A nanobody against a TfoX/Sxy family protein from Stappia

The binder covers a mostly helical surface of this Stappia TfoX/Sxy family protein, where hydrophobic side chains lie among charged ones beside a short loop. All structures and effects on binding described here come from computer prediction, with no laboratory measurement behind them.

Target sequence, possibly a single domain: MTVGATLEWLSEQLEILGPLRIKRMFGGAGLFASDVMFALEIDGAAYFKVDDATRPDFEAAGSEPFIYRTKVRTVATSYWRVPDHLLDEPDELVEWGGRALAAARREAAAKPAKKRKRKSEE

Starting nanobody: QVQLQESGGGLVQAGGSLRLSCAASGSIVSKAITTWYRQAPGKQREWVATMLRGGLPTYASSVEGRFTLSRDNAKNTVYLQMNSLKPEDTAVYYCNLKRGRSSYWGQGTQVTVSS

Modelled complex:
């Protein structure tokens, strides 16, 4: 399976949200609007960025966060699996993708506070 | 079937404001995704802004903070309020409505911003 193929399909479905760019990354691929990533592909599955405003809808749809595991750590990311029913609902897929982009932009707007917090924790 | 009419374009001085309208002939605006594009002479069409079916707007970085999408479902119309206009905003502005596999375009409205 070609890395990024699911995001290429998703990018075509979401192009109405504006110019999108796919960047391959170790273990997967990311989907960006400008410099903000809002979707992720791991092992052929797509994930949308989620925050407190959008999480209830993902939970209600039975979605789960992507979990990264190492020998020593388990990390739940803020990227949740795109619910399977959206694959057949193109208008709703765009709606959920747009909300993921909005969540990613809210996080990016908070970046200076997060950088200071991370630096002080090291 | 569904017909779109853009209006509200014209000539305005830099720093001025215009409000573009995209009026649909059918009761579609509340059920569709609305997108504004613009195209200057000799350039590729540029995405400007999208209003999701649920009403959430998103904007190109070049217009964010200056342009605002809104809609009036009773009038079947989407609006693009354009403030703090710059000569770089000069273009023909096109409205697109998408519902499912159907996509509808207007004829465009000219916006010209003089320095």

Residues are numbered sequentially along each chain, without an antibody numbering scheme. Every replacement is in the binder, and each mutant is built from and compared with the incumbent, the best design so far.

1. G100 in CDR3 hydrogen-bonds through its backbone to the target's D91. What does G100K do? Result: It is predicted to impair binding. The backbone bond survives and the binder's R53 gains a salt bridge to target E95, but lysine forms none with D91. The loop may need glycine's flexibility.

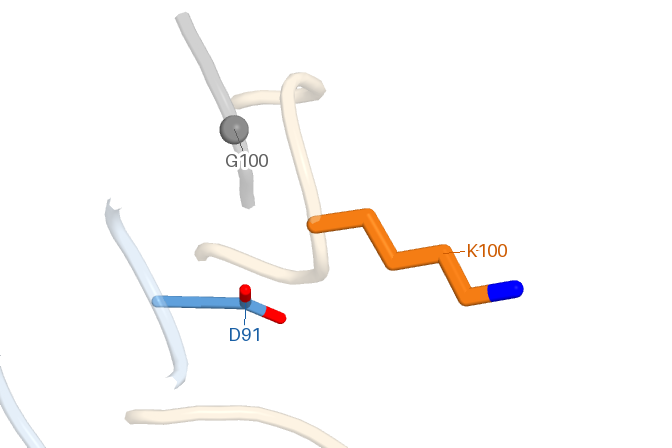
G100K near target D91, with the old side chain gray, the new one orange and target residues blue. The close-ups each come from a single predicted structure, whose polar contacts are dashed; the description keeps to bonds found in a majority of the models.

2. How does the smaller replacement G100A fare at the same contact with target D91? Result: The mutant scores far below the incumbent. Alanine loses the hydrogen bond and only grazes D91, suggesting that even a methyl group can disturb this backbone.

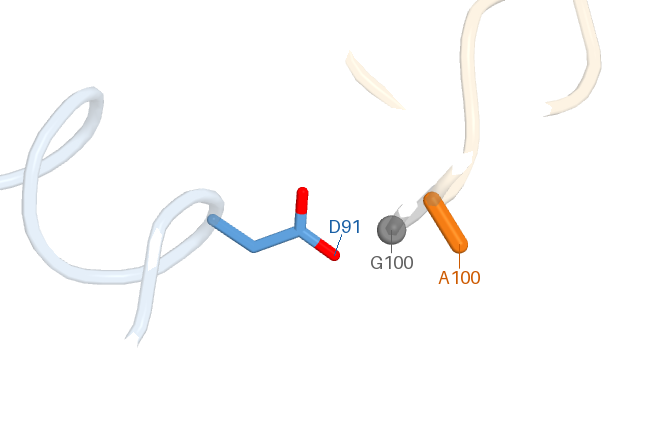
G100A beside target D91.

3. T58 in CDR2 hydrogen-bonds to target R105, while R99 in CDR3 only brushes target D91. What follows from T58D with R99E? Result: The pair is predicted to improve binding and becomes the incumbent. D58 forms a salt bridge with R105, E99 remains peripheral, and the binder's G54 loses its backbone bond to target E95. The new charge pair is a plausible cause, though neither replacement is tested alone.

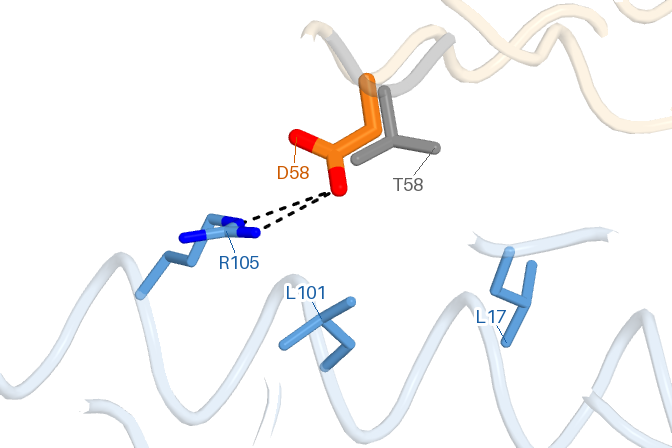
T58D with target L17, L101 and R105.

4. In CDR2, L52 rests against target E95 and G98. Its neighbor R53 lies against target D91, forms salt bridges with E92 and E95, and bonds to E95 through its backbone. What about L52V with R53K? Result: The mutant scores far below the incumbent and cannot be placed reliably on the target. Both side chains keep their character but shorten, so lost reach may matter; their effects cannot be separated.

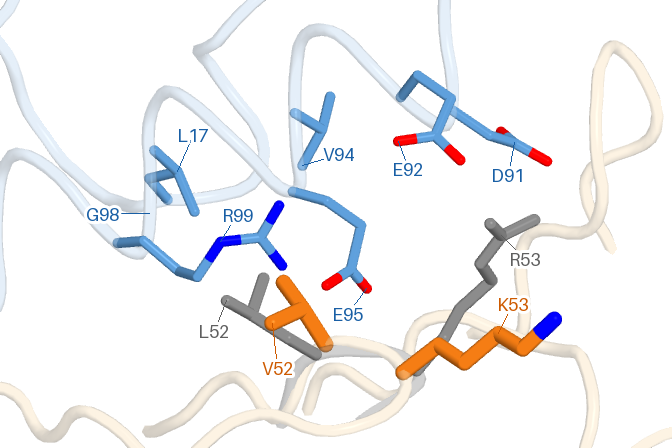
L52V and R53K laid onto the incumbent's pose, with target L17, D91, E92, V94, E95, G98 and R99.

5. G54 in CDR2 now hardly meets target E95. How does G54S compare? Result: It scores above the incumbent and is kept. The backbone bond to E95 returns, and serine's side chain also hydrogen-bonds to that residue. A small hydroxyl donor seems well matched to the carboxylate.

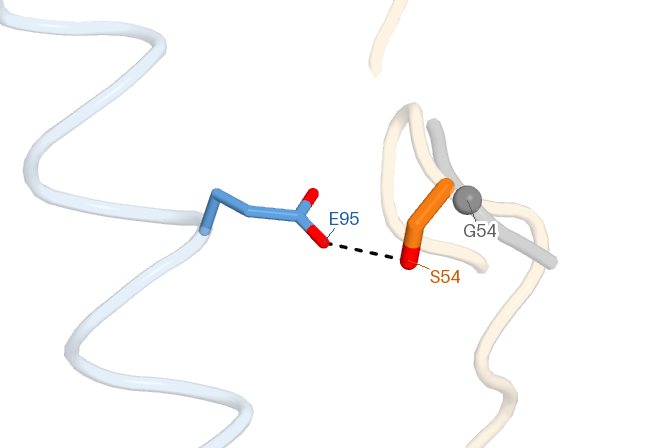
G54S beside target E95.

6. In this incumbent, R53 lies against target D91 and bonds to E95 through its backbone. What is the effect of R53H? Result: The replacement is predicted to impair binding. The backbone bond stays, but the D91 contact goes. Shorter and mostly neutral, histidine probably suits this acidic patch less well.

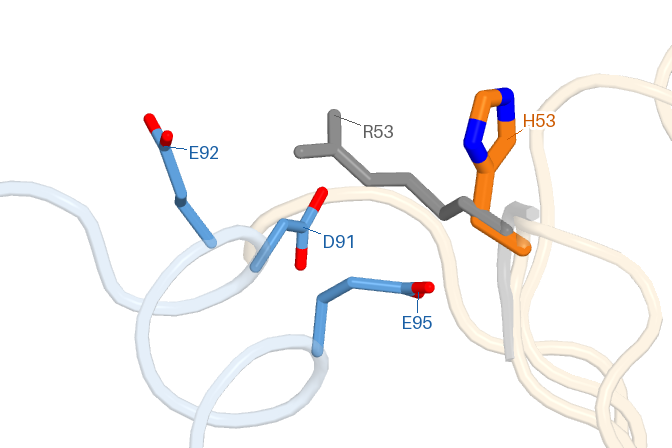
R53H with target D91, E92 and E95.

7. T35, at the end of CDR1, makes only glancing contact with target I16. What happens with T35K? Result: The mutant falls far below the incumbent, with no dependable binding arrangement predicted. A long, charged side chain may be hard to accommodate beside the hydrophobic I16.

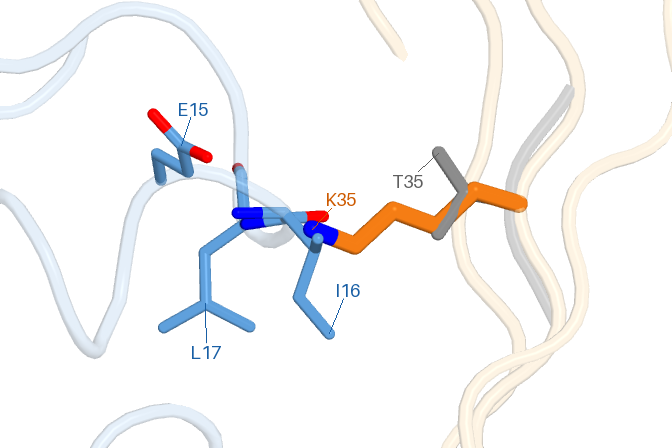
T35K laid onto the incumbent's pose, with target E15, I16 and L17.

8. D58 lies against target R105 in a salt bridge, and G100 bonds through its backbone to target D91. How do D58E and G100M fare together? Result: They score below the incumbent. E58 keeps the bridge and also reaches target L101, while M100 keeps the backbone bond. These contacts do not explain the decline, though losing glycine would fit the earlier mutants at position 100.

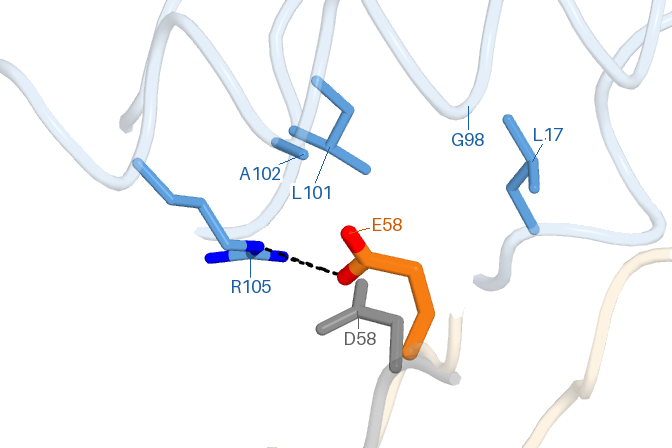
D58E with target L17, G98, L101, A102 and R105.

9. R53 touches target D91, and the backbones of R53 and G100 bond to target E95 and D91, respectively. What comes of R53Y with G100S? Result: The pair is predicted to impair binding greatly. Both backbone bonds persist, and tyrosine rests on E95 instead of D91. Lost positive charge, lost flexibility or both could be responsible.

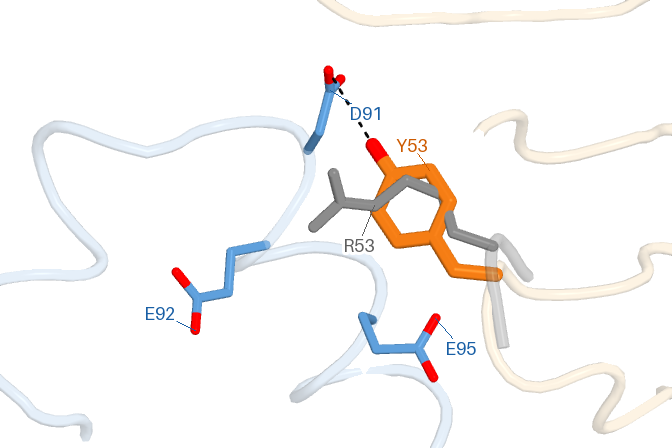
R53Y with target D91, E92 and E95.

10. L52 sits against target E95 and G98. What does L52Y do? Result: This mutant scores far below the incumbent, and its position on the target is uncertain. Target G98 has no side chain, so leucine can nestle close to the helix, where a tyrosine ring probably does not fit.

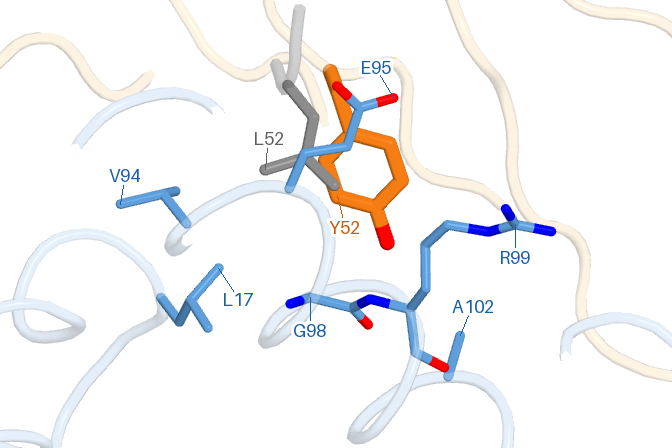
L52Y laid onto the incumbent's pose, with target L17, V94, E95, G98, R99 and A102.

11. How does T35F change matters where threonine just grazes target I16? Result: It is predicted to impair binding severely, and no trustworthy complex emerges. Since both a charged and a hydrophobic replacement fare badly here, bulk is the likelier problem, either at the interface or within the nanobody.

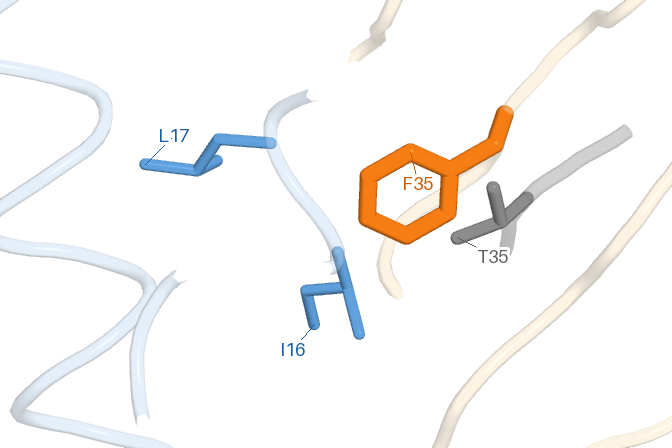
T35F laid onto the incumbent's pose, with target I16 and L17.

12. D58 pairs its charge with target R105. What is the effect of D58G? Result: The mutant scores below the incumbent. Glycine makes no lasting contact with the target, which supports the view that the acidic side chain contributes to predicted binding.

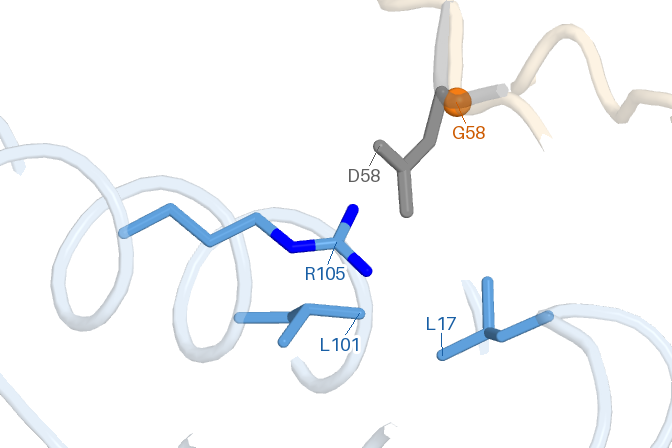
D58G with target L17, L101 and R105.

13. What does G100L do where the binder's backbone bonds to target D91? Result: Leucine is predicted to impair binding. It keeps that bond but adds no contact. Alanine fares worse than either leucine or lysine, so size alone is no explanation; a backbone shape that favors glycine is more plausible.

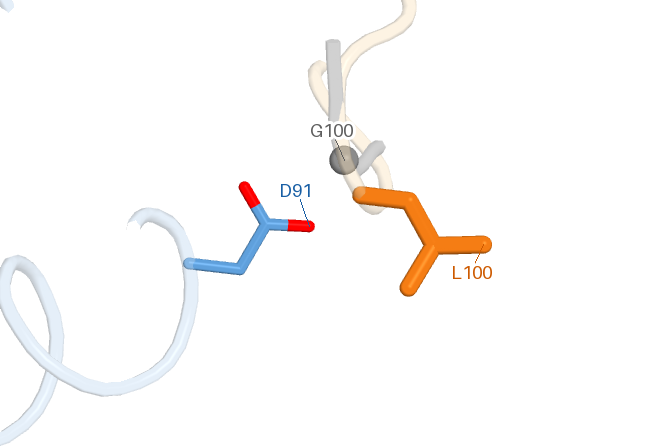
G100L beside target D91.

14. I33 in CDR1 nestles against target I16 and V94. How does I33K compare? Result: It scores far below the incumbent, without a credible placement on the target. Lysine would bring a charge into a hydrophobic contact, probably shedding water with little compensation.

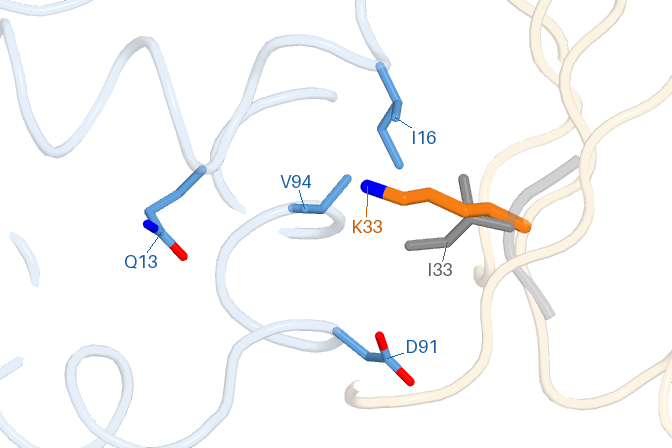
I33K laid onto the incumbent's pose, with target Q13, I16, D91 and V94.

15. K98 in CDR3, which initially lies against target I16, forms a salt bridge with target D91 in the incumbent. What follows from K98L? Result: The replacement is predicted to improve binding and is carried forward. Leucine rests on target I16, D91 and V94. Elsewhere, the binder's I33 reaches target E95, framework W47 hydrogen-bonds to the backbone of target I16, and R53 exchanges its packing on D91 for a salt bridge. Covering the hydrophobic patch seems worth more than lysine's charge, perhaps because R53 takes over its partner.

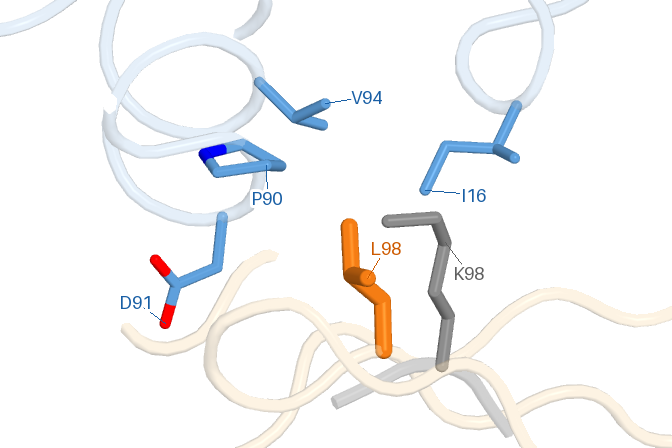
K98L with target I16, P90, D91 and V94.

16. R53 now forms salt bridges with target D91, E92 and E95, also lying against E95 and bonding to it through the backbone. What does R53V do? Result: The mutant scores far below the incumbent, and no convincing complex is predicted. Valine lacks both the reach and the charge to engage these acids, which likely explains the drop.

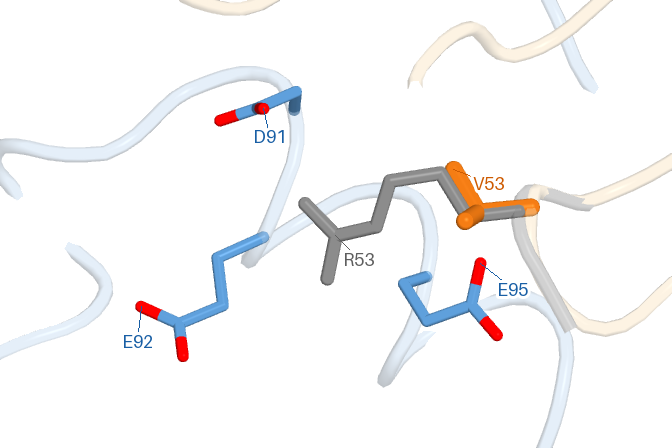
R53V laid onto the incumbent's pose, with target D91, E92 and E95.

The best design carries G54S, T58D, K98L and R99E. It scores far above the starting nanobody, and its interface is predicted with confidence.

Final sequence: QVQLQESGGGLVQAGGSLRLSCAASGSIVSKAITTWYRQAPGKQREWVATMLRSGLPDYASSVEGRFTLSRDNAKNTVYLQMNSLKPEDTAVYYCNLLEGRSSYWGQGTQVTVSS

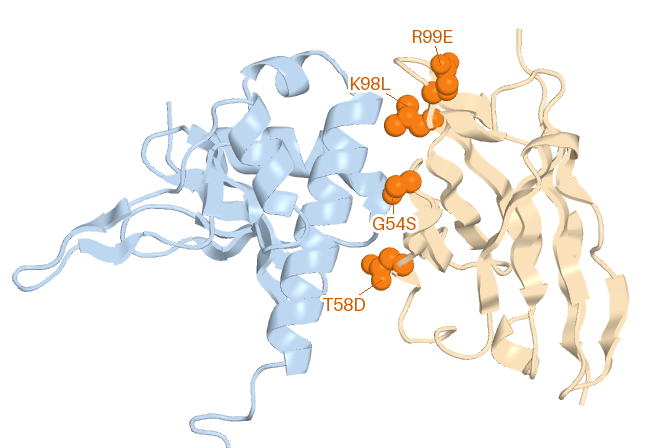
The final complex, with the target pale blue, the binder pale orange and side chains that differ from the start as orange spheres.

Against this target, the predictions favor hydrophobic side chains at binder positions 33 and 98, isoleucine and leucine, to cover target I16 and V94, with leucine at 52 against the helix at target G98. Around these they favor complementary polar groups: arginine at 53 for target D91, E92 and E95, serine at 54 for E95, and aspartate at 58 for target R105. Glycine is preferred at 100, where the backbone meets target D91.

The modelled interface also uses the binder's W47 and T50, which bond to the backbone of target I16, and its R101, which meets target D88 and P90. These positions are never varied, and the value of the binder's E99 is unresolved.

The predictions argue against lysine at 33, bulk at 35, tyrosine at 52, removing arginine from 53 or the acid from 58, and adding a side chain at 100.